The target is a transcriptional regulator from the Telluria group of bacteria, or possibly one domain of it.

Target sequence: MPDARNYFCSIEVALDCISGKWKPAIVYRLKGGALRFTELHRQVPQASRKVLTEQLRQLEADGLVVRIALDDEVPRGVCYDLTAVAQGLLPALRLLHDWGIAHAQRQHLHLRLLDERADNEDAP

The site spans helices, strands and a loop, and is rich in arginine. The binder is a 63-residue miniprotein.

Starting binder: MTPKEKKLEDLLDLAVDHIYEYLYGPEAIYPDNPEMVRKFKEETFAYLDEAIEAIEEFLKENQ

In silico complex, binder last:
Amino acid sequence: MPDARNYFCSIEVALDCISGKWKPAIVYRLKGGALRFTELHRQVPQASRKVLTEQLRQLEADGLVVRIALDDEVPRGVCYDLTAVAQGLLPALRLLHDWGIAHAQRQHLHLRLLDERADNEDAP
Amino acid sequence: MTPKEKKLEDLLDLAVDHIYEYLYGPEAIYPDNPEMVRKFKEETFAYLDEAIEAIEEFLKENQ
Repeated sequence: MPDARNYFCSIEVALDCISGKWKPAIVYRLKGGALRFTELHRQVPQASRKVLTEQLRQLEADGLVVRIALDDEVPRGVCYDLTAVAQGLLPALRLLHDWGIAHAQRQHLHLRLLDERADNEDAP
Repeated sequence: MTPKEKKLEDLLDLAVDHIYEYLYGPEAIYPDNPEMVRKFKEETFAYLDEAIEAIEEFLKENQ
């Protein structure tokens, strides 16, 4: 049966898709094209491999990420890419990112830069 | 790093990829479908087997 959640606001639909700790970072790192799991993990090294795998599976279940078999040589591999649906989410993530930076400055929050990191590299 | 070392590193990364997919994989995608979970794990194990065989062949050829 499909999930029949009640929503009070349409923004909640979008937030549910990316509400895992690493889901926004995963989506943003995939904006430049498909990555193998180990390549993706190198770009989100703060997540354990277990947690990264679990969040990838949730993104797949929500239709935001697709797992693609790489069949053209042996041993075979897989990679992960954004779906067309998830590509539509990237502009909203950019606006949230920009707002977050401005808000941190207004609140005098110390932003820990995670190494040009999942939040601030050319992938975001 | 030498070409041989790079090739081995790539094979090990591939095996690691498949191990994690096998261990933590499919239940979120197929939460009420054990047949699909089993099928996913069988396929992932076959991919891991290929990576293991490639590693074993590499080690034999480079002794």

All structures and binding outcomes here are computer predictions, not measurements. Each round is compared with the running best.

## Round 1: positions 21 and 28

Problem: What happens when the binder's first helix takes glutamate 21 to aspartate and alanine 28 to serine?

Solution: The pair is predicted to improve binding and becomes the running best. The shorter Asp21 keeps the salt bridges to target Arg57 and Arg67 and the hydrogen bond to target Tyr80. Ser28 only grazes the target, while binder Tyr24 gains a backbone hydrogen bond with Arg57. Neither substitution can be credited alone.

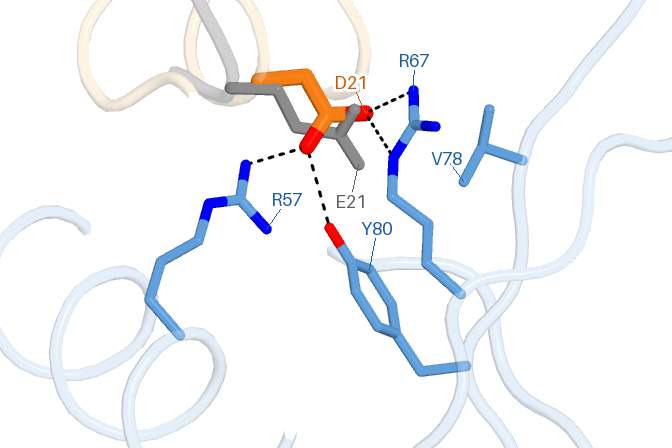
Glutamate 21 to aspartate near Arg57, Arg67 and Tyr80, with the old side chain gray, the new orange and target residues blue. Only one of the repeated predictions is pictured each time, with dashes for its possible hydrogen bonds; the text goes by what most predictions agree on, which may be fewer bonds.

## Round 2: positions 14, 40 and 54

Problem: How does the binder fare with leucine 14 to aspartate, phenylalanine 40 to aspartate and alanine 54 to isoleucine?

Solution: A large loss is predicted, with no reliable placement on the target. Leu14 and Ala54 had rested against target Pro75, and Phe40 against target Arg67. Putting a charge beside the nonpolar proline is one plausible cost.

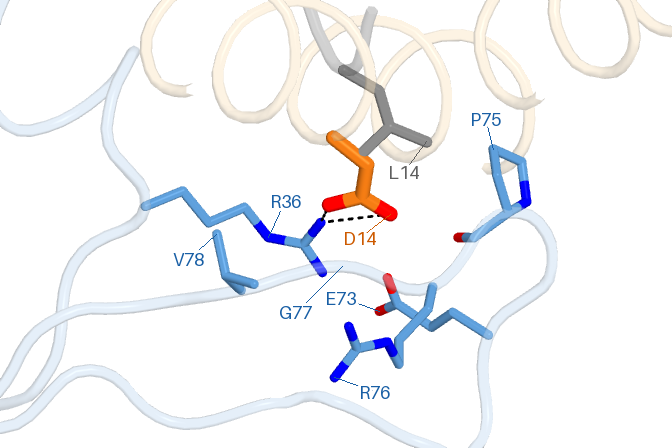
Leucine 14 to aspartate near target Pro75 and Arg76.

## Round 3: positions 17 and 50

Problem: What follows from aspartate 17 to glutamate in the first helix and glutamate 50 to arginine in the second?

Solution: These are expected to reduce affinity sharply, and the pose becomes uncertain. Asp17 had hydrogen-bonded to target Thr38, a fit that extra length may spoil. Glu50 had formed a salt bridge with target Arg76, which arginine would probably repel.

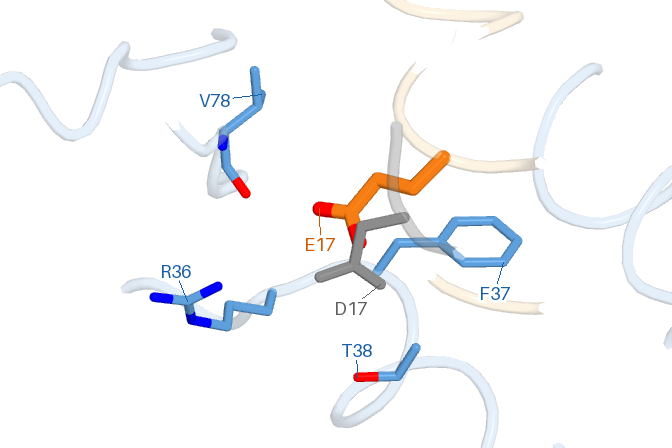
Aspartate 17 to glutamate near target Phe37 and Thr38.

## Round 4: positions 14 and 24

Problem: What do leucine 14 to glutamine and tyrosine 24 to leucine do?

Solution: They are predicted to be neutral and are not kept. Gln14 still meets target Pro75. The binder shifts, with Leu24 lying against target Thr53, Arg57 and Tyr80 instead of reaching Lys50. Binder Asp21 loses its Arg57 salt bridge, perhaps offset by new backbone hydrogen bonds with target Arg67.

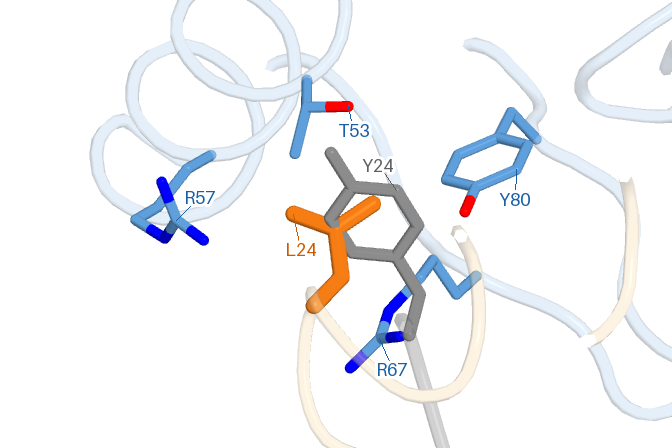
Tyrosine 24 to leucine near target Thr53, Arg57 and Tyr80, with the old binder laid onto the new pose.

## Round 5: positions 17 and 29

Problem: What is the effect of aspartate 17 to asparagine with isoleucine 29 to tryptophan?

Solution: The pair is predicted to impair binding, and no dependable pose emerges. Asparagine removes the charge beside target Thr38, while tryptophan may be too bulky where Ile29 touched target Arg57 and Glu60.

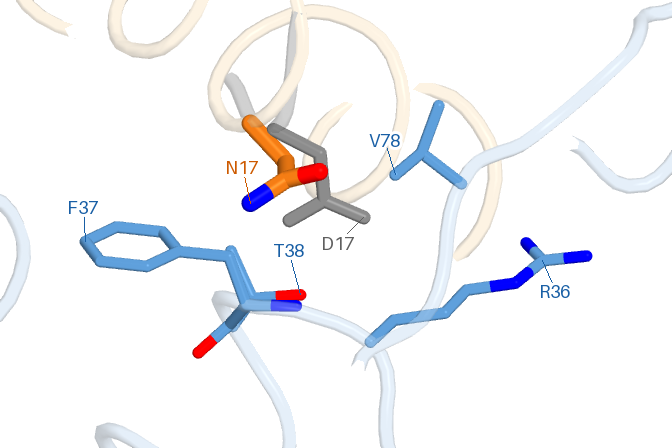
Aspartate 17 to asparagine near target Phe37 and Thr38, laid onto the earlier pose.

## Round 6: positions 13, 21 and 50

Problem: How do aspartate 13 to proline, aspartate 21 to glutamate and glutamate 50 to aspartate combine?

Solution: They are predicted to be strongly deleterious, leaving the binder's placement unresolved. Proline cannot keep Asp13's salt bridge to target Arg42 and may distort the helix. Asp50 may fall short of target Arg76. Glu21, which made salt bridges in the starting design, is a less likely cause.

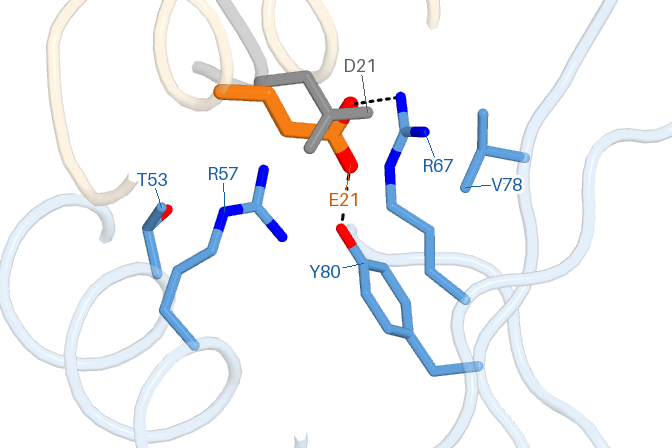
Aspartate 21 to glutamate near target Arg57, Arg67 and Tyr80.

## Round 7: positions 10, 15 and 28

Problem: What comes of aspartate 10 to glutamate, alanine 15 to leucine and serine 28 to alanine?

Solution: The result is a predicted gain, and all three carry forward. Ala28 settles against target Glu54 and binder His18 reaches target Val78, though binder Asp21 loses its hydrogen bond to target Tyr80. Positions 10 and 15 make no lasting target contact, so they might help by stabilizing the helix.

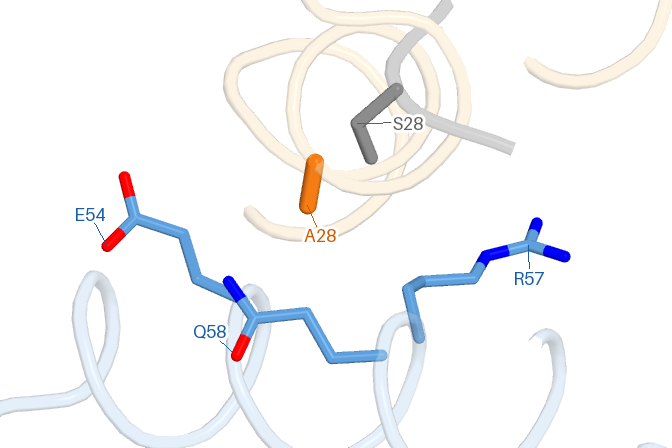
Serine 28 to alanine near target Glu54, Arg57 and Gln58.

## Round 8: positions 14 and 28

Problem: How does the binder respond to leucine 14 to tyrosine and alanine 28 to glutamate?

Solution: Predicted binding is severely impaired, and the model cannot place the binder with confidence. Glu28 would bring negative charge toward target Glu54, and tyrosine may crowd target Pro75.

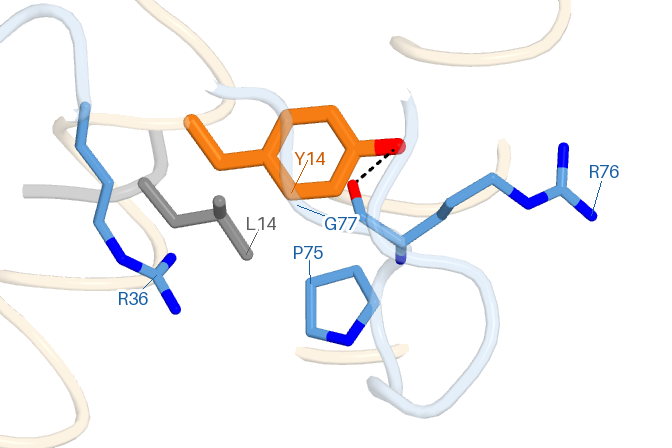
Leucine 14 to tyrosine near target Pro75 and Arg76.

## Round 9: positions 25 and 50

Problem: What about glycine 25 to glutamine with glutamate 50 to leucine?

Solution: Affinity is expected to fall steeply, with no trustworthy pose. Gly25 had just brushed target Thr53 and Arg57, where a side chain may not fit. Leucine cannot replace Glu50's salt bridge to target Arg76.

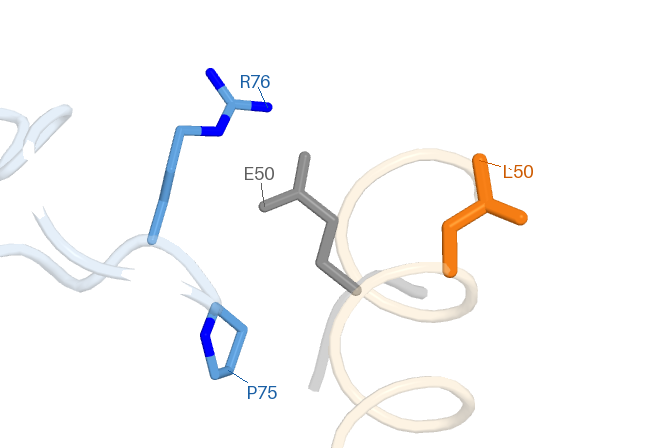
Glutamate 50 to leucine near target Pro75 and Arg76, laid onto the earlier pose.

## Round 10: positions 11, 25 and 54

Problem: What do leucine 11 to tryptophan, glycine 25 to glutamate and alanine 54 to tyrosine bring?

Solution: They bring a large predicted loss and an uncertain pose. Leu11 and Ala54 both touched target Pro75, where big rings may clash. Glutamate also adds bulk and charge at position 25, near target Glu54.

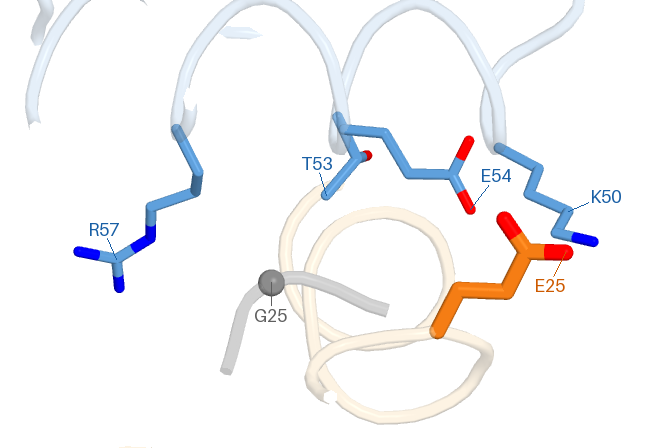
Glycine 25 to glutamate near target Thr53, Glu54 and Arg57, laid onto the earlier pose.

## Round 11: positions 32 and 50

Problem: What happens with aspartate 32 to serine, in the binder's loop, and glutamate 50 to glutamine?

Solution: These are predicted to be deleterious. Gln50 keeps the hydrogen bond to target Arg76's backbone but loses the salt bridge, suggesting that charge matters here. Binder Asp17 also loses its hydrogen bonds to target Thr38. Position 32 had hardly any target contact to lose.

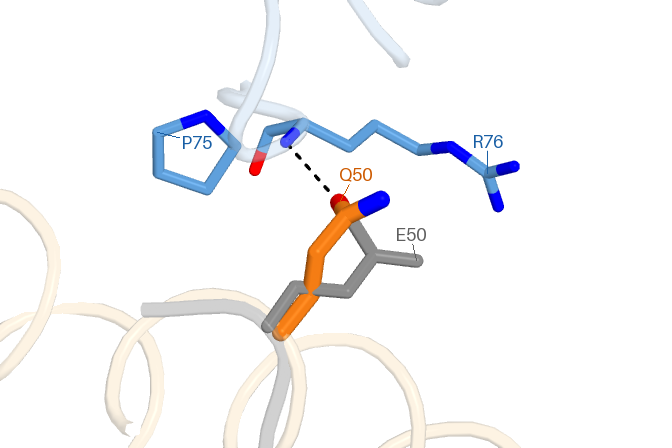
Glutamate 50 to glutamine near target Pro75 and Arg76.

## Round 12: positions 40 and 45

Problem: How do phenylalanine 40 to alanine and phenylalanine 45 to glycine, both in the second helix, affect binding?

Solution: They are expected to enhance affinity greatly and join the running best. By now neither position steadily touches the target, before or after substitution, so direct contacts do not explain the result. Removing the rings may let the helices resettle: binder Glu43 gains a salt bridge to target Arg67, and binder Ile29 reaches target Glu60 and Ala61.

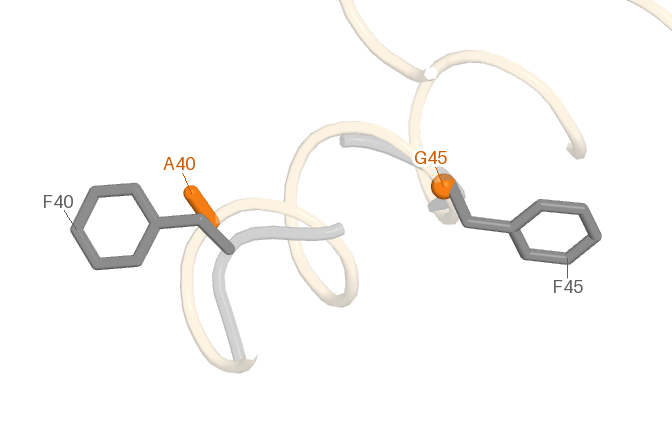
Phenylalanine 40 to alanine and phenylalanine 45 to glycine, with no target residue close enough to draw.

## Round 13: positions 17 and 21

Problem: What does aspartate 17 to asparagine do alongside aspartate 21 to glutamate?

Solution: Predicted binding is about unchanged, so the running best stays. Asn17 hydrogen-bonds to target Tyr80 instead of Thr38, which binder Asp13 picks up. Glu21 keeps the salt bridges to target Arg57 and Arg67 and also reaches Tyr80. This tolerance points toward tryptophan as round 5's problem, though the backgrounds differ.

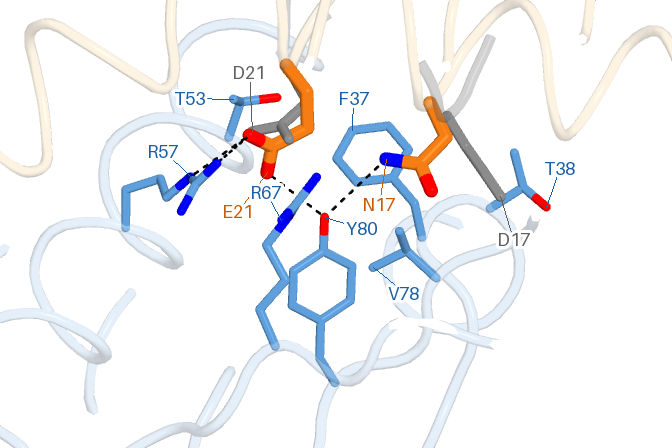
Aspartate 21 to glutamate and aspartate 17 to asparagine near target Thr38, Arg57, Arg67 and Tyr80.

## Round 14: positions 14 and 17

Problem: What results from leucine 14 to alanine and aspartate 17 to leucine?

Solution: A loss is predicted. Ala14 still touches target Pro75. Leu17 lies against target Phe37 and Val78 but cannot make Asp17's hydrogen bonds to Thr38, which may explain the decline. Binder Asp13 also loses its salt bridge to target Arg42.

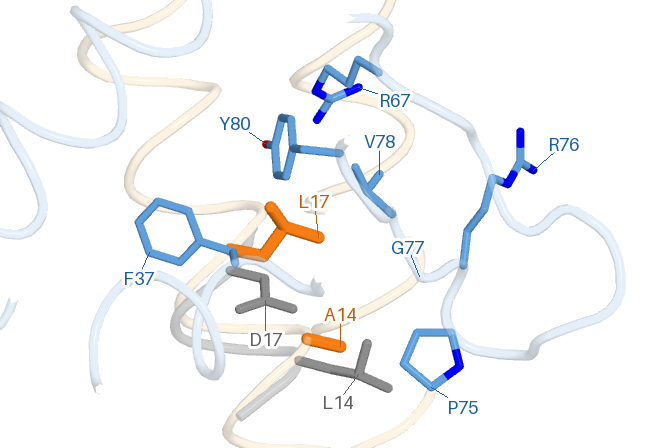
Aspartate 17 to leucine and leucine 14 to alanine near target Phe37, Pro75 and Val78.

## Round 15: positions 47 and 54

Problem: How do tyrosine 47 to leucine and alanine 54 to lysine fare?

Solution: The pair is predicted to be neutral and is set aside. Leu47 keeps contact with target Arg76 but not Val78. Lys54 still meets target Pro75, so a long, flexible side chain apparently fits here.

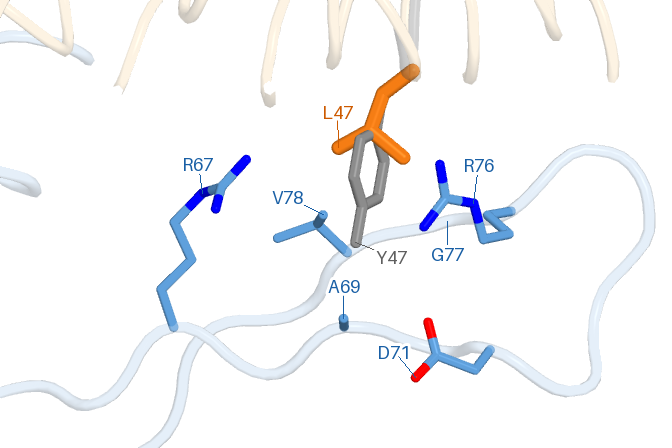
Tyrosine 47 to leucine near target Arg76 and Val78.

## Round 16: positions 13 and 20

Problem: What follows from aspartate 13 to lysine and tyrosine 20 to glutamine?

Solution: Together they are expected to reduce affinity. Lys13 replaces the salt bridge to target Arg42 with a like charge, the likelier cause. Gln20 still touches target Phe37 and Arg49, though with less surface than a ring offers.

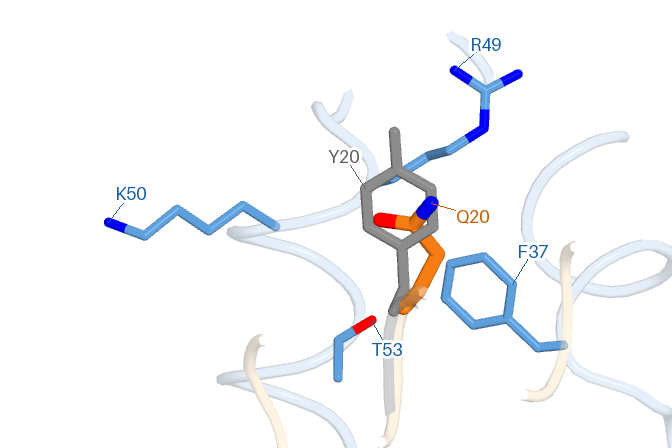
Tyrosine 20 to glutamine near target Phe37 and Arg49.

## Round 17: positions 14 and 28

Problem: What do leucine 14 to methionine and alanine 28 to aspartate do?

Solution: They are predicted to impair binding severely. Met14 preserves the contact with target Pro75. Asp28 gains a hydrogen bond to target Gln58 but sits close to target Glu54, and repulsion there would also fit round 8.

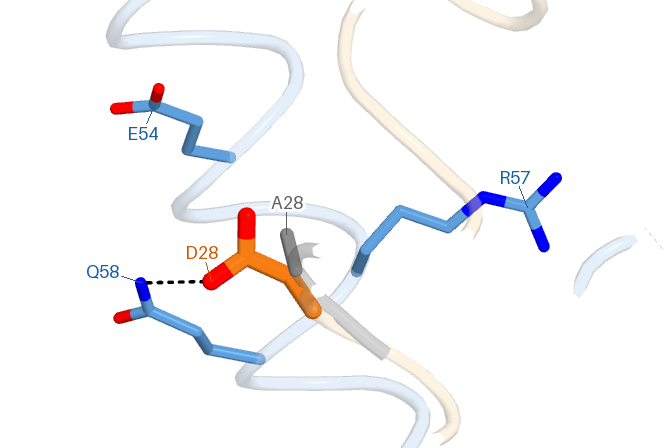
Alanine 28 to aspartate near target Glu54, Arg57 and Gln58.

## What the target wants

The overall best is round 12's design, predicted to bind far better than the start, with a confidently modelled interface. It carries aspartate 10 to glutamate, alanine 15 to leucine, glutamate 21 to aspartate, phenylalanine 40 to alanine and phenylalanine 45 to glycine.

Final binder: MTPKEKKLEELLDLLVDHIYDYLYGPEAIYPDNPEMVRKAKEETGAYLDEAIEAIEEFLKENQ

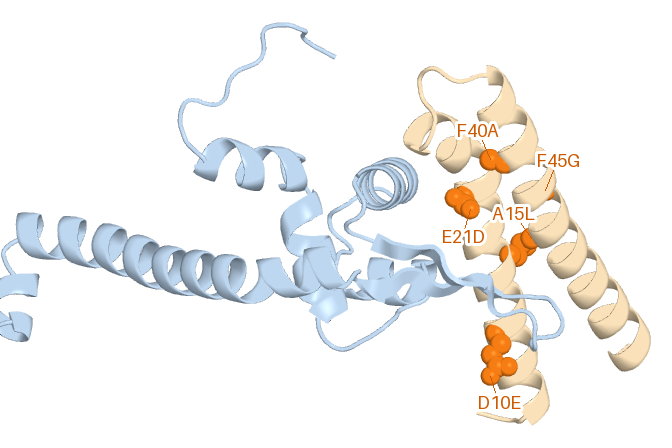
The final complex, with the target pale blue, the binder pale orange and changed side chains as orange spheres.

The predictions favor acidic binder residues facing the target's arginines: Asp13 for Arg42, aspartate or glutamate at 21 for Arg57 and Arg67, Glu43 for Arg67, and Glu50 for Arg76. Position 17 suits a short hydrogen-bonding side chain near target Thr38. Binder Leu11, Leu14 and Ala54 surround target Pro75, while binder Tyr20, Tyr24, Ile29 and Tyr47 supply further packing. Small residues are favored at binder positions 25 and 28, and at 40 and 45 together.

Because substitutions came in groups, the cautions are inferences. The predictions argue against positive charge at binder positions 13 and 50, proline at 13, leucine at 17, acids at 28, tryptophan at 29, and large rings around target Pro75.